Target, Vibrio peptide chain release factor A (possibly a single domain of it): MSAVEQRRQFYRLKYPRRAMPSVRFSQERFRVSELSEGGMRIVMNGFTNLQVGTEMKGLLSLHNGCEIAVEGTVLRFAGEEVVIQFDKGPSFKHMVDEQRNIRNNYPIYFERVRSGIYDSN

Starting antibody Fv: VH: EVQLVQSGAEVKKPGSSVKVSCKASGGSFRRAITSWVRQAPGQGLEWMGGILPILGKINYAQKFQGRVTITADESTSTAYMELSSLRSEDTAVYYCARFRVTIFTTTISWGQGTLVTVSS VL: NFMLTQPHSVSESPGKTVTISCTRSSGSITSNNVYWYQQRPGSAPTTVIYRNSNRPSGVPDRFSGSIDSSSNSASLTISGLKTEDEADYYCQSFESNPIGLVFGGGTKLTVL

Co-folded model of the target and the binder:
């Protein structure tokens, strides 16, 4: 079974507005509203001329102080957000550490998001 | 800098099919969009469809939906466009065009074109 | 979806400036990037402008692209017109849903 076939099972961490990490593509910074091993959602800062198929390479700043290289492609748009599919993204351990940070620092938000949605670890 | 080389001219009968190839030299094939654009004699450019291998995305113009099939072979860096149920109005030069898109720039390359003549 | 309308032909003398318009029929011209292609007879198109106003390497700076949101149009401007600029010119933009390319009808530039 290929890694592509397993992507649909990745845990997706939704961030509260105040705790969105940043990703930097060259000189441009974007807030990350949702992150997984397989992709992310970024919030557009004003008007941006991105299109489906745009290659994006950048540095993702995580709450534990790590900066990690990410590589992906614009998959689709969702309102003012852009969905990016990774071919190089955060590891499972990065995702566990990020979830722990949100659980510890935003417990009311974390429980609200988990209503009807459970933490699959 | 990326060169696109297409297969040679073809003469076809109505009702048959044609498959045109487009081989890319240089750059990342899987990260580039390959679009197919045709031009009938004396006419403008008409988009037929395109493929982006890294996402497995294929899109077709509505006009050609059901008659066109676009595929890619990453091992040979070659895209293919097959048009079926040919008619005389399908006589045209068929181009491939490669778009490599990043957040700040787009590189565009065009193939040399492939003349397909559909004679009655 | 939308159409891109170009004048059928334009002409101007060497050394002068010509502007070729590209008007979008519905939705905003600013919603998607505009590209410009030059095509000489018997040749494949070549790109002269990408992403509204950028020139590929090797394209002279006398070629410029612009967007006018008030007229819902893009423009290709060629200054210092030369006889080798005589060609067909096409604008092109994107549809986002479904994804597709939209070409203008083309403009024949004659240099007299």
């Amino acid at each position: 079974m290929s890694a592509v076939e397993q992507r649909r099972q990745f845990y997706r961490l939704k961030y509260p507005r105040r705790a969105m990490p940043s990703v930097r593509f060259s000189q441009e910074r974007f807030r990350v509203s949702e992150l997984s091993e397989g992709g992310m959602r970024i919030v557009m800062n004003g008007f941006t001329n991105l299109q489906v198929g745009t290659e994006m390479k950048g540095l993702l700043s995580l709450h534990n102080g790590c900066e990690i290289a990410v590589e992906g492609t614009v998959l689709r748009f969702a309102g003012e957000e852009v969905v990016i599919q990774f071919d190089k993204g955060p590891s499972f351990k990065h995702m566990v550490d990020e979830q722990r940070n949100i659980r510890n620092n935003y417990p009311i938000y974390f429980e609200r998001v988990r209503s009807g949605i459970y933490d699959s670890n | 800098e990326v060169q696109l080389v297409q297969s040679g001219a073809e003469v076809k009968k109505p009702g048959s099919s044609v498959k045109v190839s487009c081989k890319a030299s240089g750059g990342s094939f899987r990260r580039a969009i390959t679009s197919w654009v045709r031009q009938a004699p004396g006419q403008g450019l008409e988009w037929m469809g395109g493929i982006l291998p890294i996402l497995g995305k294929i899109n077709y113009a509505q006009k050609f939906q059901g008659r066109v099939t676009i595929t890619a072979d990453e091992s040979t860096s070659t895209a293919y466009m097959e048009l079926s149920s040919l008619r005389s109005e399908d006589t045209a030069v068929y181009y491939c065009a490669r778009f490599r898109v990043t957040i700040f720039t787009t590189t565009i390359s065009w193939g040399q074109g492939t003349l397909v003549t559909v004679s009655s | 979806n939308f159409m891109l309308t170009q004048p059928h032909s334009v002409s101007e003398s060497p050394g002068k400036t010509v502007t070729i318009s590209c008007t979008r029929s519905s939705g905003s011209i600013t919603s998607n990037n505009v590209y410009w292609y030059q095509q000489r007879p018997g040749s494949a198109p070549t790109t002269v402008i990408y992403r509204n106003s950028n020139r590929p390497s090797g394209v002279p700076d006398r070629f410029s692209g612009s967007i006018d949101s008030s007229s819902n149009s893009a423009s290709l401007t060629i200054s210092g017109l030369k006889t080798e600029d005589e060609a067909d010119y096409y604008c092109q933009s994107f549809e986002s849903n479904p994804i597709g390319l939209v070409f203008g009808g083309g403009t024949k530039l004659t240099v007299l």

The site lay across several target strands and the loop from F47 to V52. It offered the acidic side chains of E55 and D87, the amides of N49 and Q51, and hydrophobic surface at F25, V52, M56 and L75. Binder residues are labelled heavy or light, and numbering is sequential along each chain. At the start, the heavy CDRs mainly faced the strands and the light CDRs faced the loop. All structures and binding outcomes here were predictions, with no experimental measurements behind them.

In step 1, heavy R31N with light F94N likely disfavored complex formation by a large margin. In the starting design, heavy R31 in CDR-H1 formed salt bridges with target E55 and D87, while light F94 in CDR-L3 rested against target Q51. The variant could not be placed reliably on the target, so its contacts were unknown. Asparagine has neither arginine's charge and reach nor phenylalanine's broad face, and either loss could have mattered. The starting design remained the current lead.

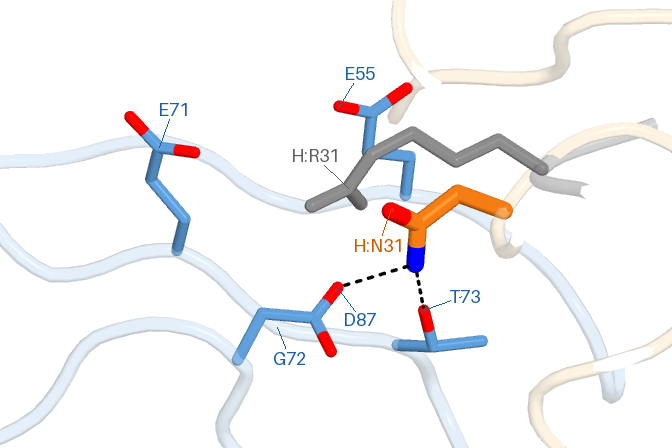
Heavy R31N near target E55, T73 and D87, with the old side chain in gray, the new one in orange and target residues in blue. The close-ups each come from a single predicted structure, whose polar contacts are dashed; the text counts only contacts that most of the models share.

In step 2, heavy P53L did not appreciably alter predicted binding. Neither proline nor leucine made a lasting contact with the target from this CDR-H2 position, and the mutation was not kept.

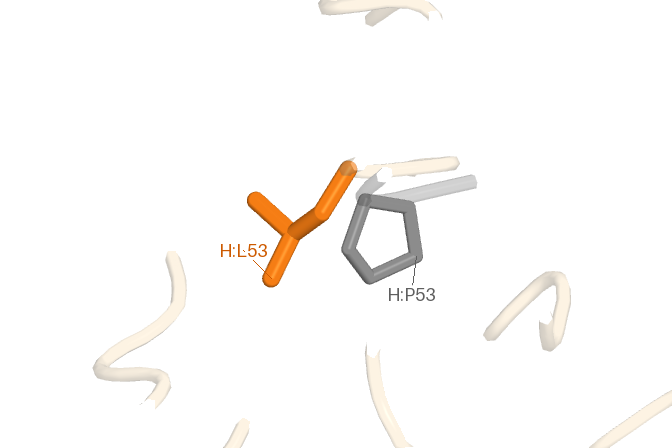
Heavy P53L, with no target residue near enough to draw.

With heavy I54K in place in step 3, the binder was predicted to hold the target more tightly. The CDR-H2 isoleucine had only grazed target T73, Q85 and D87. Lysine formed a hydrogen bond to T73 and a salt bridge with D87, suggesting that a long, positive side chain suited this polar patch better. Heavy R31 lost its own bridge to D87, while heavy K57 gained packing against target L75 and heavy R100 against target E55. This variant became the current lead.

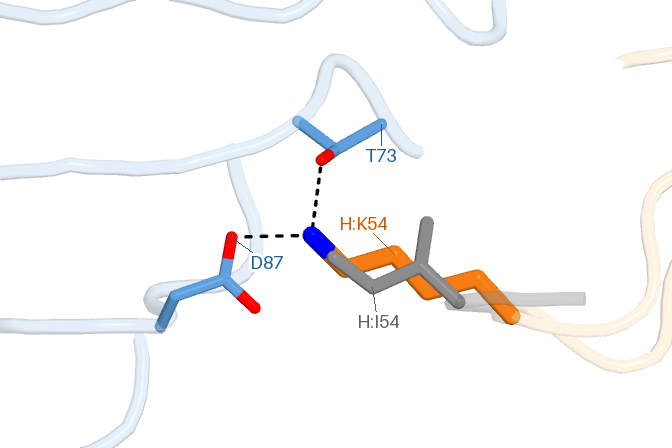
Heavy I54K beside target T73 and D87.

Step 4 assessed light N52D, whose computed binding was on par with the current lead. Neither side chain engaged the target steadily from CDR-L2. Contacts appeared elsewhere, from heavy I103 to target L50 and M56 and from light T30 to target T48, but brought no evident benefit. The mutation was dropped.

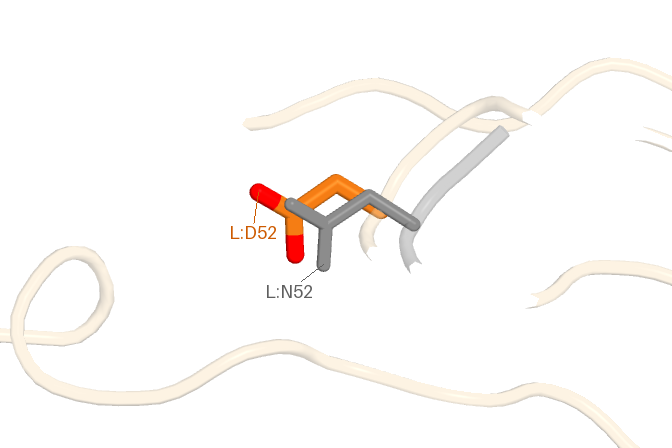
Light N52D, with no target residue within drawing range.

In step 5, light N33S likely left complex formation unaffected. The CDR-L1 asparagine had hydrogen-bonded to target N49, partly through a backbone interaction. Serine lost that interaction but still bonded to N49, which may have been enough. Heavy I103 gained packing with target M56 as heavy R100 lost packing with target E55. The current lead stood.

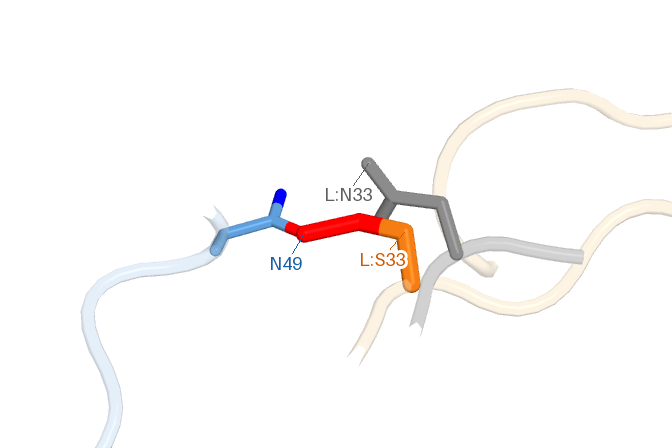
Light N33S next to target N49.

In step 6, heavy R100K together with light I99R reduced predicted binding. Heavy R100 in CDR-H3 had lain against target E55 and formed a salt bridge with it, whereas lysine scarcely reached it. In CDR-L3, light I99 had covered target V52, but arginine only brushed target Q51. Heavy R31 regained its bridge to target D87 and heavy I103 met target L50, without making up the difference. Either the lost charge pair or the lost hydrophobic contact could have been responsible, and neither mutation was kept.

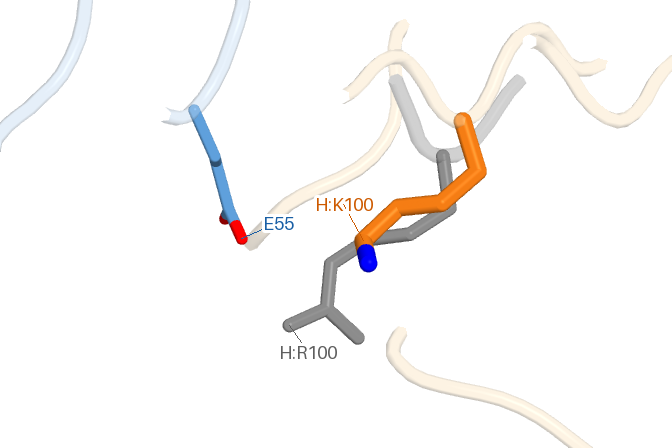
Heavy R100K beside target E55.

Once heavy I103L and heavy F104N were introduced in step 7, the binder was expected to bind more tightly. In the current lead, heavy I103 had held target E55 through a hydrogen bond between backbones. Leucine preserved this and also settled against target F25, T54 and M56. Next to it in CDR-H3, asparagine gave up most of the contact that heavy F104 had made with target S26. Leucine's different branching plausibly fitted the largely hydrophobic patch better, although neither mutation was tested alone. Both were carried forward.

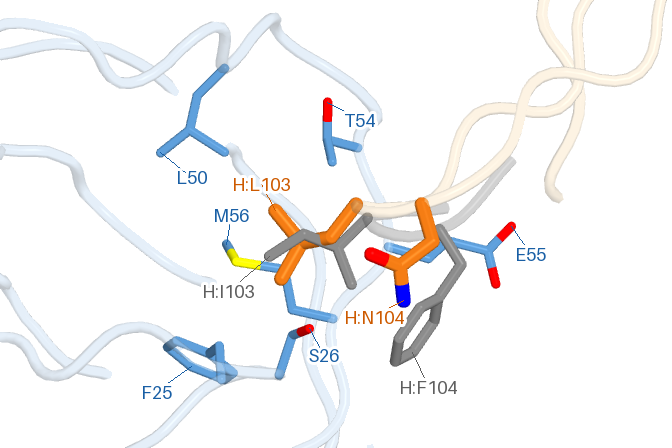
Heavy I103L and heavy F104N among target F25, S26, L50, T54, E55 and M56.

Step 8 examined light Y35R, and its modelled binding roughly matched the current lead. Tyrosine had made only marginal contact with target Q51, while arginine hydrogen-bonded to it. The bond may merely have repaid the cost of ordering and desolvating a flexible, charged side chain. Tyrosine was retained.

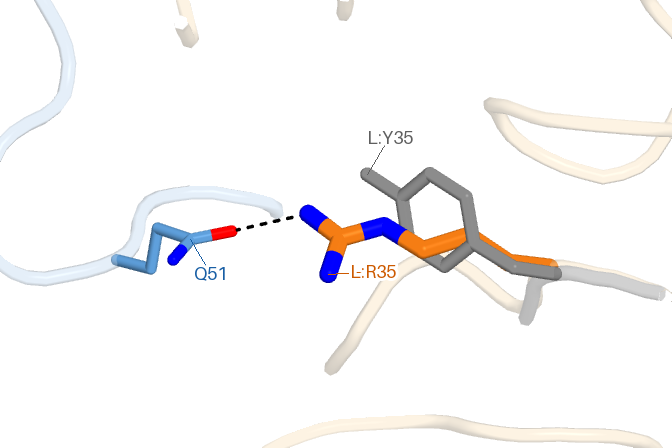
Light Y35R next to target Q51.

In step 9, light Y35F with light F94L likely made little difference to complex formation. Light F35, lacking the hydroxyl, lost the faint contact with target Q51, while light L94 lay against Q51 as phenylalanine had. This suggested that the packing did not require an aromatic ring. Neither mutation was taken up.

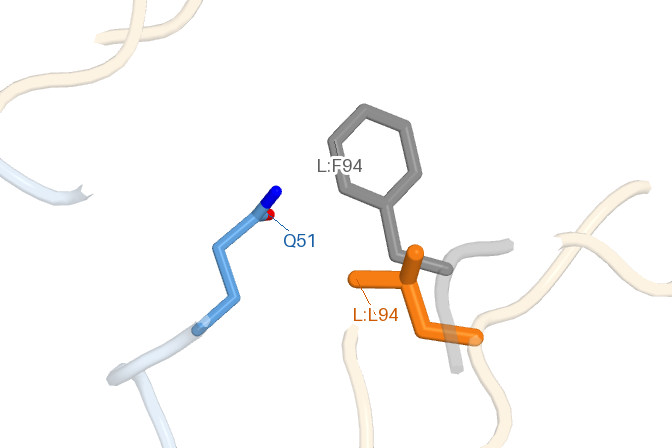
Light F94L beside target Q51.

In step 10, heavy R100H combined with light N52Q weakened predicted binding. Histidine hydrogen-bonded to target E55 but lacked arginine's salt bridge and packing. Light position 52 only skimmed target N49 before and after. The shorter, mostly neutral histidine was therefore the more plausible cause, though the pairing left this unproven. The current lead was unchanged.

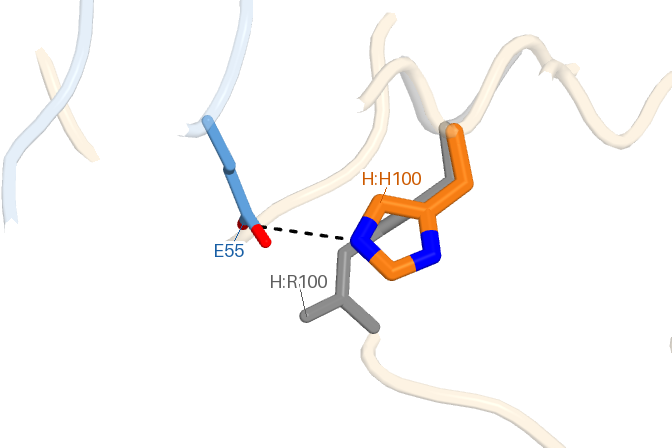
Heavy R100H next to target E55.

With light T30G in step 11, the binder was predicted to bind about as before. The CDR-L1 threonine had made slight contact with target N49, and glycine made a backbone hydrogen bond to it. Greater loop flexibility may have offset the new bond. The mutation was set aside.

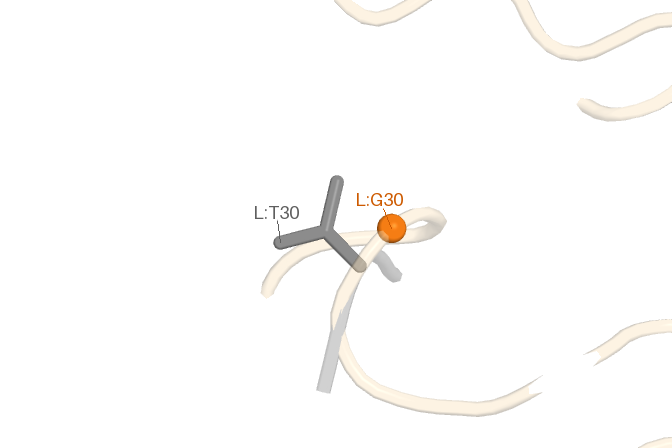
Light T30G, shown without any target residues.

Step 12 tested light S31I, whose expected binding was comparable to the current lead. Serine had sat at the edge of target N49, and the larger isoleucine still only grazed target T48 and N49. These polar residues apparently offered it little to bury against, and serine stayed.

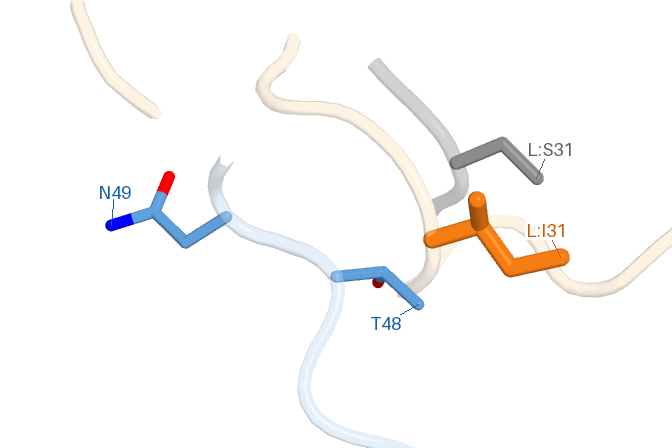
Light S31I near target T48 and N49.

In step 13, light P98T likely favored complex formation. The CDR-L3 proline had made no lasting contact, and threonine only brushed target V52, so direct contact explained little. Nearby, light N97 gained a hydrogen bond to the backbone of target F77, while light S96 lost its packing there. Light N33 also bonded to the backbone of target N49, and heavy R31 recovered its salt bridge with target D87. Removing proline's constraint may have let the loop and its neighbors settle differently. This variant became the current lead.

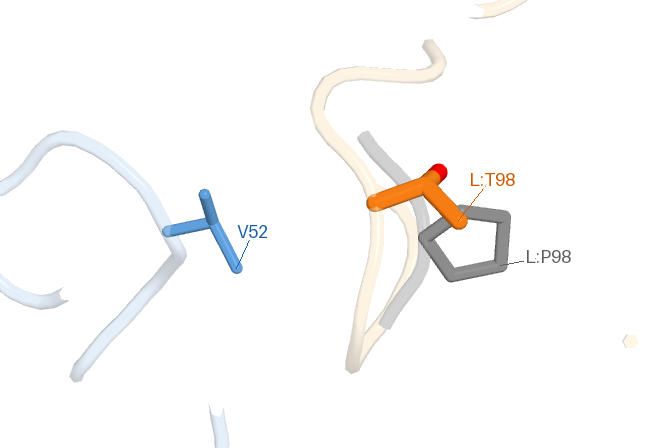
Light P98T beside target V52.

In step 14, heavy R100K with light N33W left predicted binding essentially unchanged. Lysine lost arginine's packing against target E55 but, unlike in step 6, kept the salt bridge, and heavy K54 also bridged to E55. Tryptophan stayed against target N49 without the hydrogen bond to its backbone. Preserved charge pairing may explain why the pair was tolerated. Neither mutation was kept.

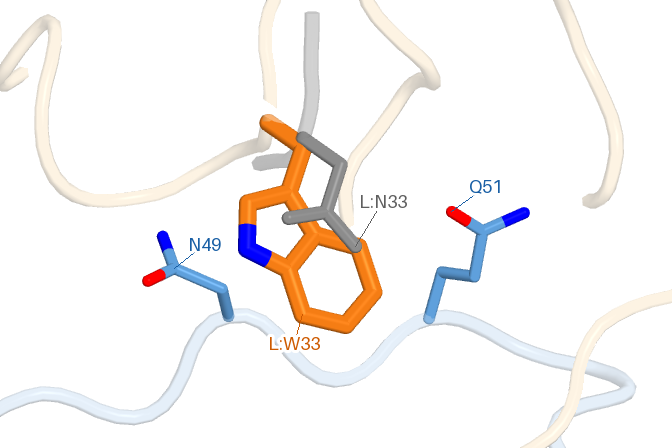
Light N33W near target N49 and Q51.

The best design overall carried heavy I54K, heavy I103L, heavy F104N and light P98T. It had a confidently modelled interface and was predicted to bind far better than the start.

Its sequence: VH: EVQLVQSGAEVKKPGSSVKVSCKASGGSFRRAITSWVRQAPGQGLEWMGGILPKLGKINYAQKFQGRVTITADESTSTAYMELSSLRSEDTAVYYCARFRVTLNTTTISWGQGTLVTVSS VL: NFMLTQPHSVSESPGKTVTISCTRSSGSITSNNVYWYQQRPGSAPTTVIYRNSNRPSGVPDRFSGSIDSSSNSASLTISGLKTEDEADYYCQSFESNTIGLVFGGGTKLTVL

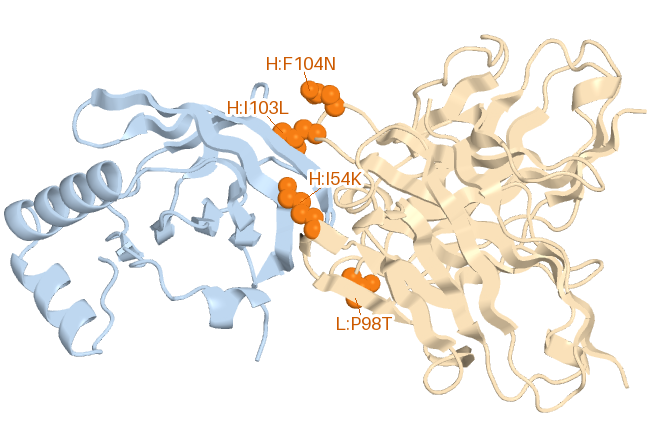
The final complex, with the target in pale blue, the binder in pale orange and side chains that differ from the start as orange spheres.

Taken together, the predictions favored long, positive side chains at heavy 31, 54 and 100, facing target E55 and D87. Arginine held the heavy 100 salt bridge more consistently than lysine. In CDR-H3, the favored design paired the backbones of heavy V101 and L103 with target E55 and set that leucine against target F25, F47, T54 and M56, with asparagine at heavy 104. Further packing came from heavy L55 and K57 around target L75, light I99 at target V52, and phenylalanine or leucine at light 94 against target Q51. Light N33 and N97 supplied hydrogen bonds to the target backbone, and threonine was preferred to proline at light 98.

The predictions argued against variants that gave up charge pairing with target E55 from heavy 31 or 100, including those that also put a polar or charged residue at light 94 or 99. The substitutions tried at heavy 53 and at light 30, 31, 33, 35 and 52 offered no predicted gain, even where they added a hydrogen bond.